Reshaping a minibinder against a SiaC family protein

A tyrosine, the site's only aromatic residue, sat among helices on our target, a SiaC family regulatory phosphoprotein domain-containing protein from unclassified Bacteroidota. All structures and binding effects here came from computer prediction, not the laboratory.

The target: MNAQIIEPTIQTPYICFDPHNNKFEISGKSLPEDADEFYKPLIKWLENYKKNPNKETNFNIKLDYYNTSSARYINTIIKVLANLSLTHKVKIFWYYREIDEDMQLMGEGYSESTGVDFELVEI

The starting binder, 91 residues long: DEERKEFFRRLLRELIKLMINGNEEIVRLLLEEVILDRDNYRYLVQAALDVIMHSDDEEEKDAAYEILELAKEAYEKQKRRRRRRRRRRRR

The predicted pose of the binder on its target:
Amino acid sequence: MNAQIIEPTIQTPYICFDPHNNKFEISGKSLPEDADEFYKPLIKWLENYKKNPNKETNFNIKLDYYNTSSARYINTIIKVLANLSLTHKVKIFWYYREIDEDMQLMGEGYSESTGVDFELVEI
Amino acid sequence: DEERKEFFRRLLRELIKLMINGNEEIVRLLLEEVILDRDNYRYLVQAALDVIMHSDDEEEKDAAYEILELAKEAYEKQKRRRRRRRRRRRR
Repeated sequence: MNAQIIEPTIQTPYICFDPHNNKFEISGKSLPEDADEFYKPLIKWLENYKKNPNKETNFNIKLDYYNTSSARYINTIIKVLANLSLTHKVKIFWYYREIDEDMQLMGEGYSESTGVDFELVEI
Repeated sequence: DEERKEFFRRLLRELIKLMINGNEEIVRLLLEEVILDRDNYRYLVQAALDVIMHSDDEEEKDAAYEILELAKEAYEKQKRRRRRRRRRRRR
């Protein structure tokens, strides 16, 4: 399966979905003008990845900030990963800055609500 | 604790009903009354995420997203009130 790599912009995060190198990352800022256009192909990519996934998926979510429209897709990504975790090993690394209480609480909430192996990483 | 966690689960279900029926301002006022500290905010966030992750009802999920936004506003307002009370006590 081909990797999905998108370079960051001022408004959109870095994306690296690379099964061969076992690298899965979303990082930076997510403020897309059209969140559907940016994220729907990524969701489709992840749904296809689930058909023949790696034995272990370590997924890094390192978002400095994301807006409400992006939040809906972040939720969807986490749901896709939670579904994958029923059959394969999945670990989500959720990064938050010490001063960003809201980001910390969201990661804690996702961990509790999904039961997926979350590691909350303070930076 | 478990009792407070269960309270916020039940509260969230009622807030969702209010949001669906167009009563956003009532939801805002209720959130300002109950989000008194970080723990209450945390329990509300967890309850809303449980709905978002497990519900098949798009209207219910949309309401939960809106409630999360209102809860964040209420919590930021509560943090400003705590800072003001600390300043008054130091004087």

The binder met the target through its third and fourth helices. Each step changed the best design so far, the reference. Throughout, the changed residues are the binder's, and the partners they touched are the target's.

We begin with R38V+V45P+M53R. Arg38 had paired with Glu101 and Glu108, Val45 had grazed Leu105 and Met106, and Met53 had rested against Asn75, Lys79, Tyr110 and Thr114. Predicted affinity fell sharply, and no reliable pose emerged. Proline within a helix and arginine beside the target's Lys79 were both plausible culprits.

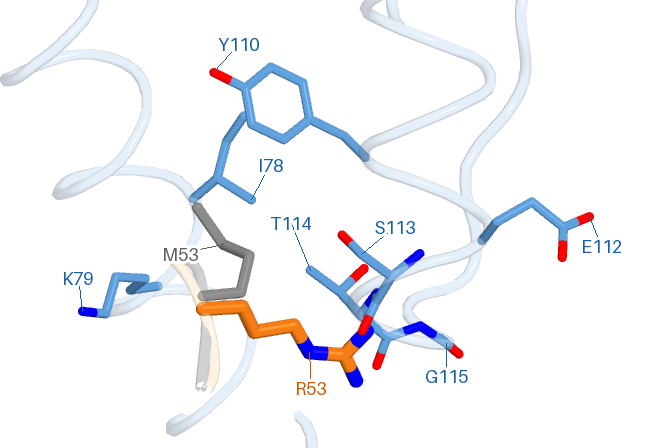
M53R overlaid on the earlier pose near the target's Lys79, Tyr110 and Thr114, with the old side chain gray, the new orange and target residues blue. Only one of the repeated predictions is pictured each time, with dashes for its possible hydrogen bonds; the text counts only contacts that most of the models share.

L49M replaced a leucine lying against Met106, Gly109 and Tyr110. The computed effect was unfavorable. Methionine kept those partners, but the binder's Asp50 and Met53 lost contacts. Compact, branched leucine probably fitted this patch better than a flexible chain.

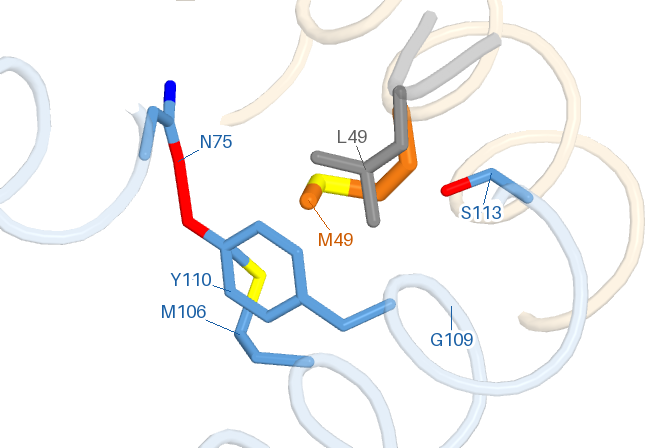
L49M beside the target's Met106, Gly109 and Tyr110.

Next came L11F+Q46K+Y65E. Leu11 had no steady partner, Gln46 had touched Glu112, and Tyr65 had contacted Arg72 and Asn75. Predicted binding improved greatly, making this the reference. Lys46 reached Glu112 and Ser113, Glu65 formed a salt bridge with Arg72, and Phe11 stayed off the interface. Better-matched polar contacts may have helped, though no change was isolated.

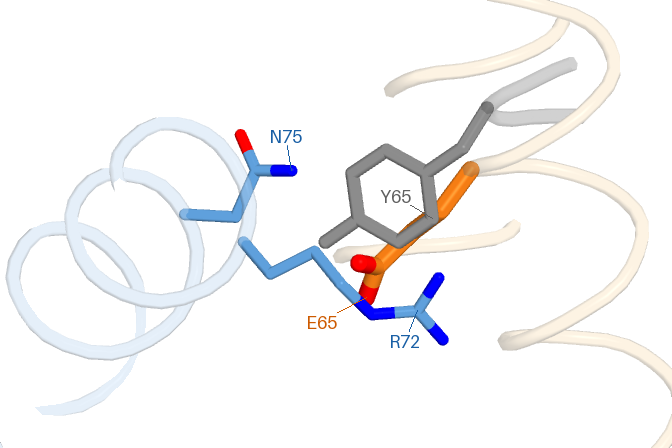
Y65E beside the target's Arg72 and Asn75.

With L36R, in a loop without steady target contact, the modelled complex was about as stable as before. Arginine found no partner either, and the reference stayed.

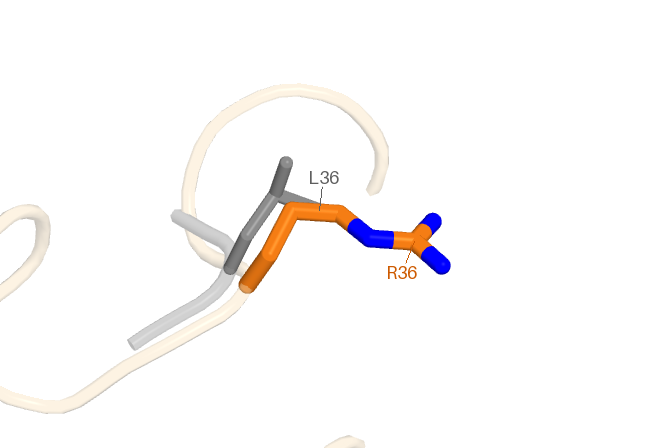
L36R, with no target residue close enough to draw.

Consider K61D+E65N+L68W. Lys61 had sat near the like-charged Lys79, Glu65 had paired with Arg72, and Leu68 had brushed Met106. Predicted affinity dropped steeply. Asp61 gained a salt bridge and Trp68 pressed against Met106, but Asn65 lacked the old charge pairing, and the binder's Tyr75 left Glu101. Bulky tryptophan may have displaced the fourth helix.

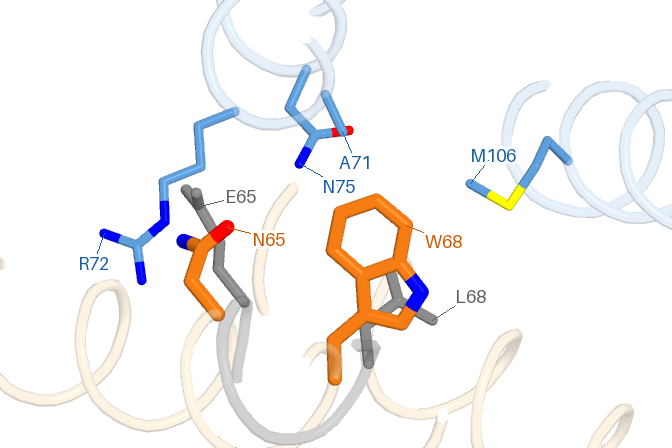
E65N and L68W near the target's Arg72, Asn75 and Met106.

In R42Y+L49E+D50K, Arg42 had contacted Leu105 and Glu112, Leu49 had covered the patch around Gly109, and Asp50 had hydrogen-bonded to Ser113. The computed effect was strongly unfavorable, leaving no trustworthy pose. Burying glutamate against a nonpolar surface was a likely cost.

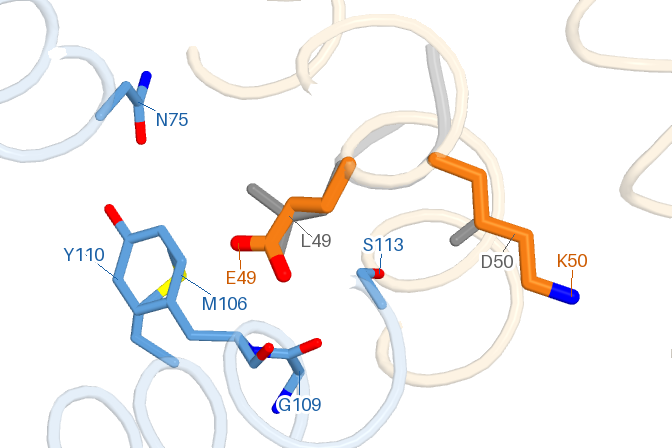
L49E and D50K overlaid on the earlier pose near the target's Met106, Tyr110 and Ser113.

Then came I52M+K61S+D62F. Ile52 had touched Asn75, Lys61 had neighbored Lys79, and Asp62 had paired with Arg72. Predicted binding worsened greatly. Met52 kept Asn75, Ser61 had no lasting partner, and Phe62 only skimmed Arg72. Losing that salt bridge, along with the binder's bond from Asp50 to Ser113, probably contributed.

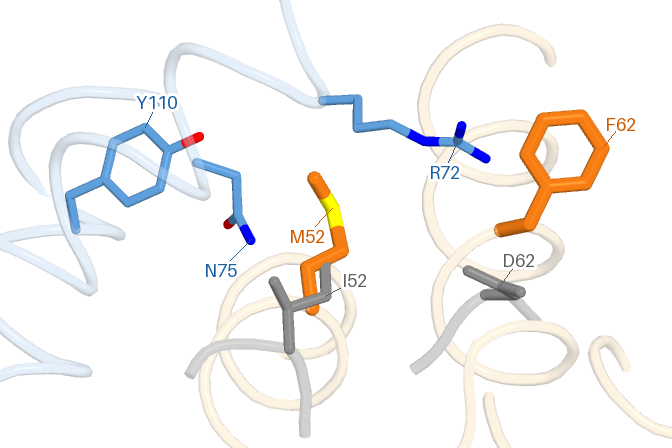
I52M and D62F near the target's Arg72 and Asn75.

K46H+D50S+E65R altered the partners of Glu112, Ser113 and Arg72, respectively. The modelled complex was less stable. His46 hydrogen-bonded to Glu112, but Ser50 scarcely reached Ser113, and Arg65 faced Arg72 with a like charge, suggesting repulsion.

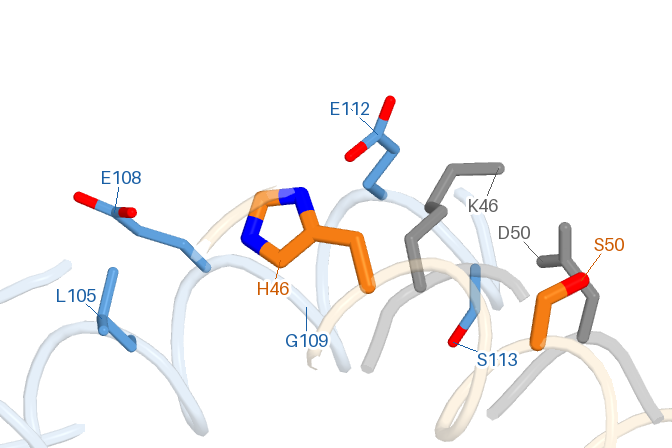
K46H and D50S near the target's Glu108, Glu112 and Ser113.

Take D50N+E69K+Y75A, where the old residues had hydrogen-bonded to Ser113, Thr68 and Glu101, respectively. Predicted affinity hardly moved, so the reference stayed. Those bonds vanished, while the binder's Arg38 and Arg42 gained salt bridges to the target's Asp102 and Glu108, perhaps compensating.

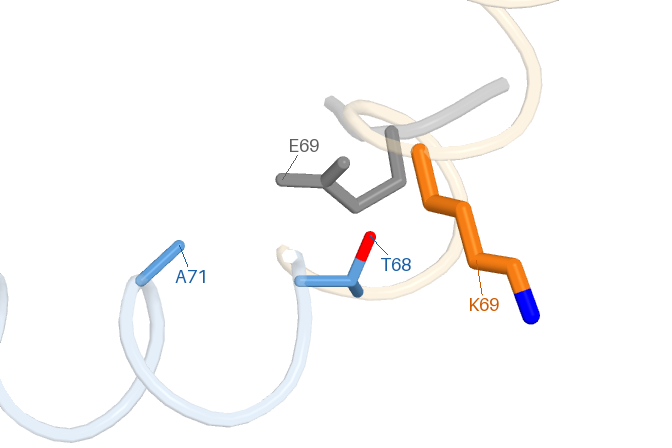
E69K beside the target's Thr68 and Ala71.

For M53I+E66K+E69K, Met53 had spanned Asn75, Ile78, Lys79, Tyr110 and Thr114, Glu66 had grazed Arg72, and Glu69 had bonded to Thr68. The computed effect was unfavorable. Ile53 retained only Tyr110 and Thr114, and neither lysine engaged well. Since E69K had been tolerated in other company, isoleucine's shorter reach was a reasonable suspect.

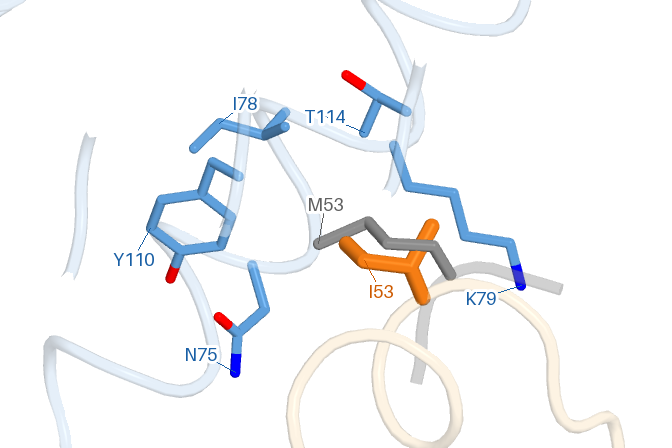
M53I among the target's Asn75, Ile78, Lys79, Tyr110 and Thr114.

K61I replaced the lysine near the target's Lys79. Predicted binding improved, and this became the reference. Isoleucine barely met Lys79, while the binder's Ile52 gained a backbone hydrogen bond to it and Glu65 bonded to Asn75. Relief of repulsion seemed likely, although aspartate and serine here had not rescued their combinations.

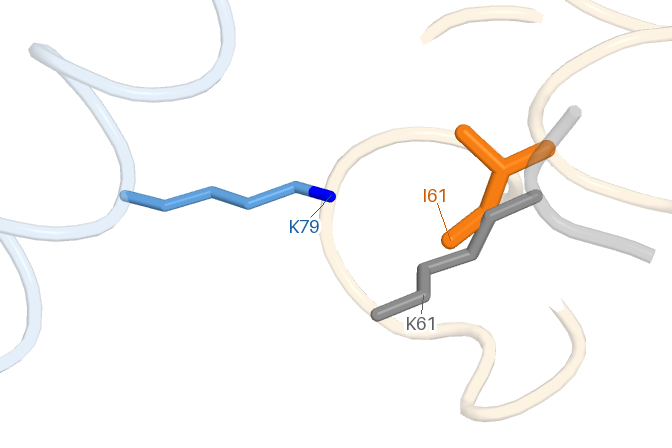
K61I beside the target's Lys79.

In Y41W+L49E+E65K, Tyr41 had leaned on Leu105, Leu49 on the Gly109 patch, and Glu65 on Arg72 and Asn75. The modelled complex was far less stable, with no dependable pose. Glutamate again faced nonpolar surface and lysine faced Arg72, either of which could have hurt.

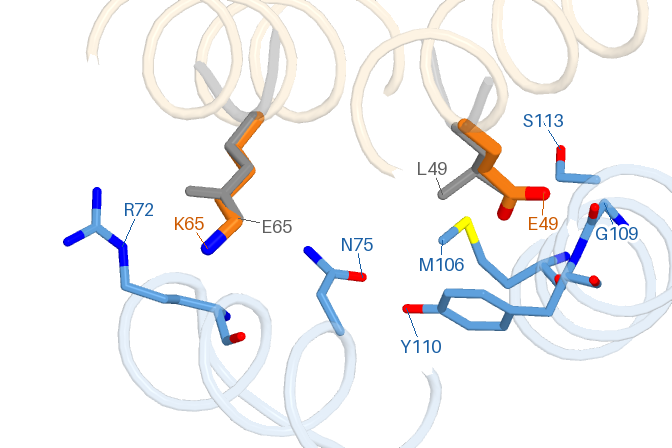
L49E and E65K overlaid on the earlier pose near the target's Arg72, Met106 and Tyr110.

Now consider R38E+E65Q+Y75D. Arg38 and Tyr75 had both engaged Glu101, and Glu65 had held Arg72 and Asn75. Predicted affinity was essentially unchanged, and the reference stayed. Gln65 kept both partners, while Glu38 and Asp75 sat near like charges. New salt bridges from the binder's Arg42 and Lys46 to Glu108 may have offset this.

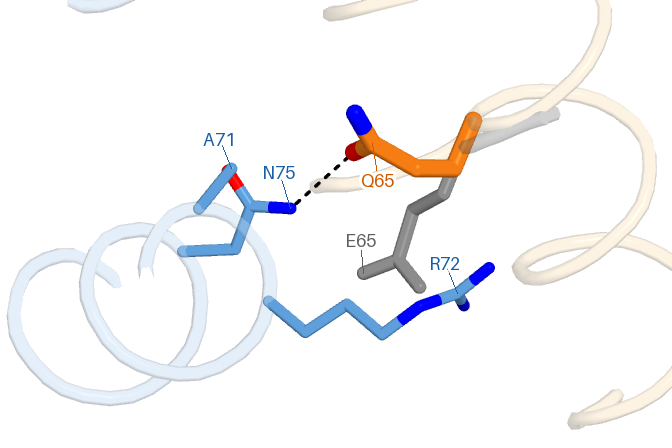
E65Q, from the combined change, beside the target's Arg72 and Asn75.

E65Q alone replaced that same partner of Arg72 and Asn75. The computed effect was negligible, and it was not kept. Glutamine still touched Arg72 and hydrogen-bonded to Asn75, so the salt bridge itself appeared dispensable.

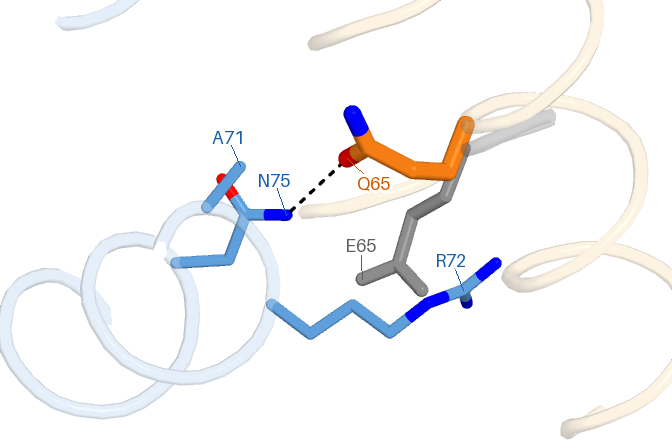
E65Q alone beside the target's Arg72 and Asn75.

R90P changed a tail residue with no steady partner. Predicted binding held level. Proline also stayed clear of the target, and the reference remained.

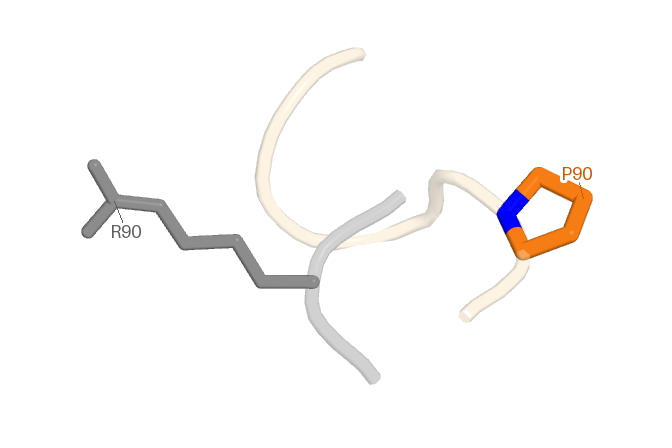
R90P, with the old binder overlaid on the new pose and no target residue near enough to draw.

In V45I+E76H+R80A, Val45 had only brushed Leu105 and Met106, while Glu76 and Arg80 lacked steady partners. The modelled complex was more stable and became the reference. Ile45 settled against both nonpolar residues, His76 hydrogen-bonded to Asp102, and Ala80 made no steady contact. Fuller packing and the new bond could each have helped.

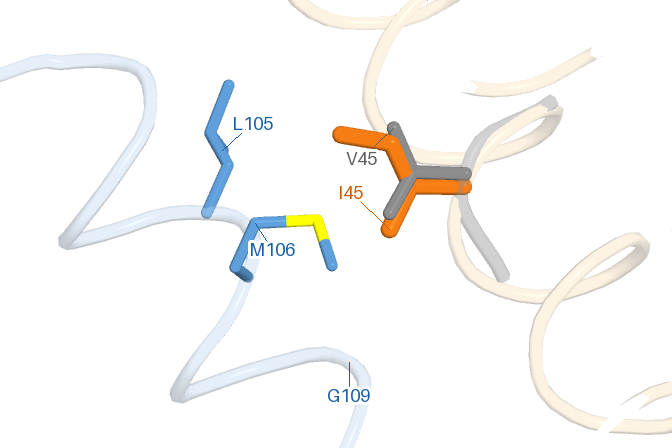
V45I beside the target's Leu105, Met106 and Gly109.

Take Y41M+K46N+I52L. Tyr41 had engaged Asp102 and Leu105, Lys46 had met Glu112 and Ser113, and Ile52 had contacted Asn75 and Lys79. Predicted affinity declined. Asn46 bonded to Glu112 and Leu52 kept Asn75, but Met41 lost Asp102 and scarcely touched Leu105. The binder's Leu49 and Met53 also shed contacts, suggesting looser seating.

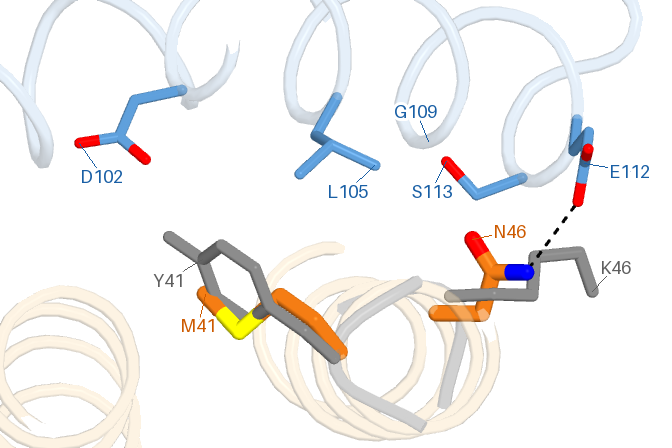
K46N and Y41M near the target's Asp102, Leu105, Glu112 and Ser113.

For I45D+L68F+K79W, Ile45 had covered Leu105 and Met106, Leu68 had grazed Met106, and the binder's Lys79 had paired with Glu101. The computed effect was heavily unfavorable. Phe68 reached Met106, but Asp45 lost both partners and Trp79 hardly met Glu101. Aspartate probably suited the greasy surface poorly.

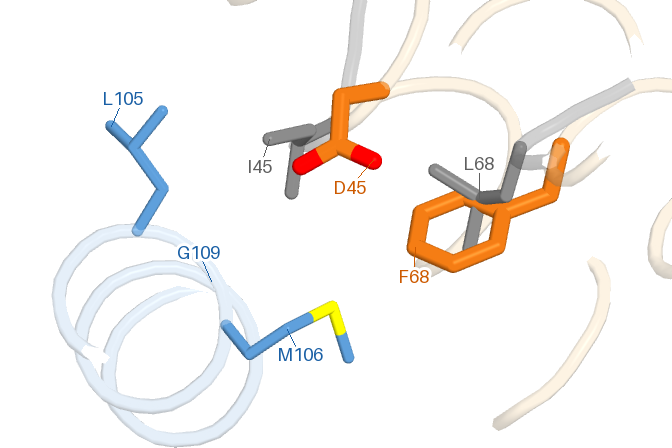
I45D and L68F near the target's Leu105 and Met106.

Then came R42Y+L49Y+L68A. Arg42 had touched Leu105, Leu49 the Gly109 patch, and Leu68, lightly, Met106. Predicted binding worsened greatly. Both tyrosines kept the old partners, but Ala68 lost contact, and the binder's Ile45 left Met106. A ring at position 49 may have propped the helix away.

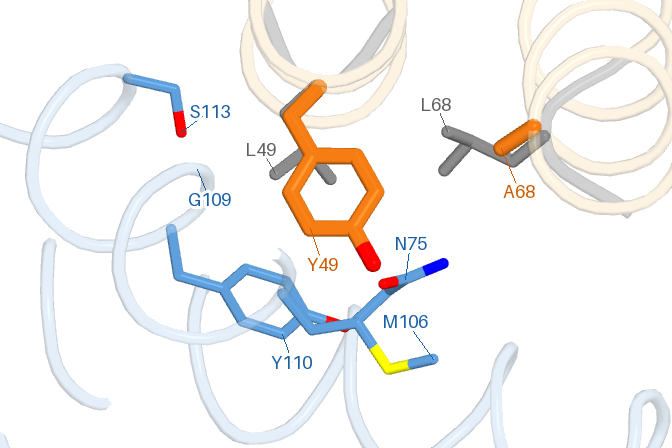
L49Y and L68A near the target's Met106, Gly109 and Tyr110.

The best design therefore carried L11F+V45I+Q46K+K61I+Y65E+E76H+R80A. It was predicted to bind far better than the start, with a confidently modelled interface.

Its sequence: DEERKEFFRRFLRELIKLMINGNEEIVRLLLEEVILDRDNYRYLIKAALDVIMHSDDEEEIDAAEEILELAKEAYHKQKARRRRRRRRRRR

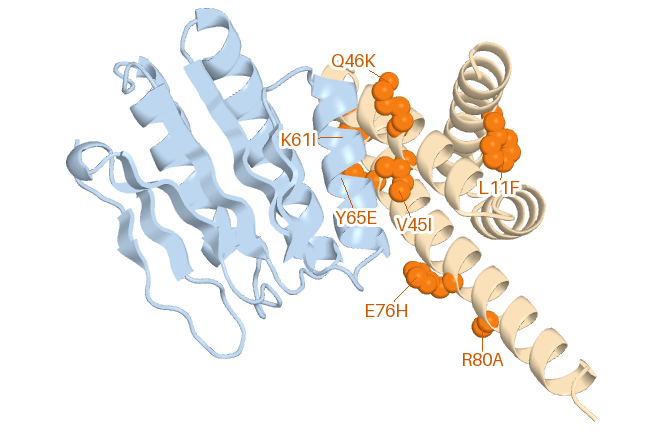
The final complex, with the target pale blue, the binder pale orange and side chains differing from the start as orange spheres.

So what did this target want? The predictions favored a nonpolar stripe along the binder's third helix: isoleucine at 45 against the target's Leu105 and Met106, leucine at 49 over Gly109 and Tyr110, and a long methionine at 53 reaching Ile78 and Thr114. Of these, only Leu49 was tested alone.

Around that stripe, they favored uncharged isoleucine at binder position 61 near the target's Lys79, and glutamate or glutamine at 65 for Arg72 and Asn75. With less direct evidence, they favored the binder's Asp62 opposite Arg72, Tyr41 and His76 bonding to Asp102, and Lys46 beside Glu112. Binder positions 38 and 75 appeared forgiving. The predictions argued against charge or proline in the stripe, replacing Leu49, positive charge facing the target's Arg72 or Lys79, and, more tentatively, exchanging the binder's Leu68 for anything much larger or smaller.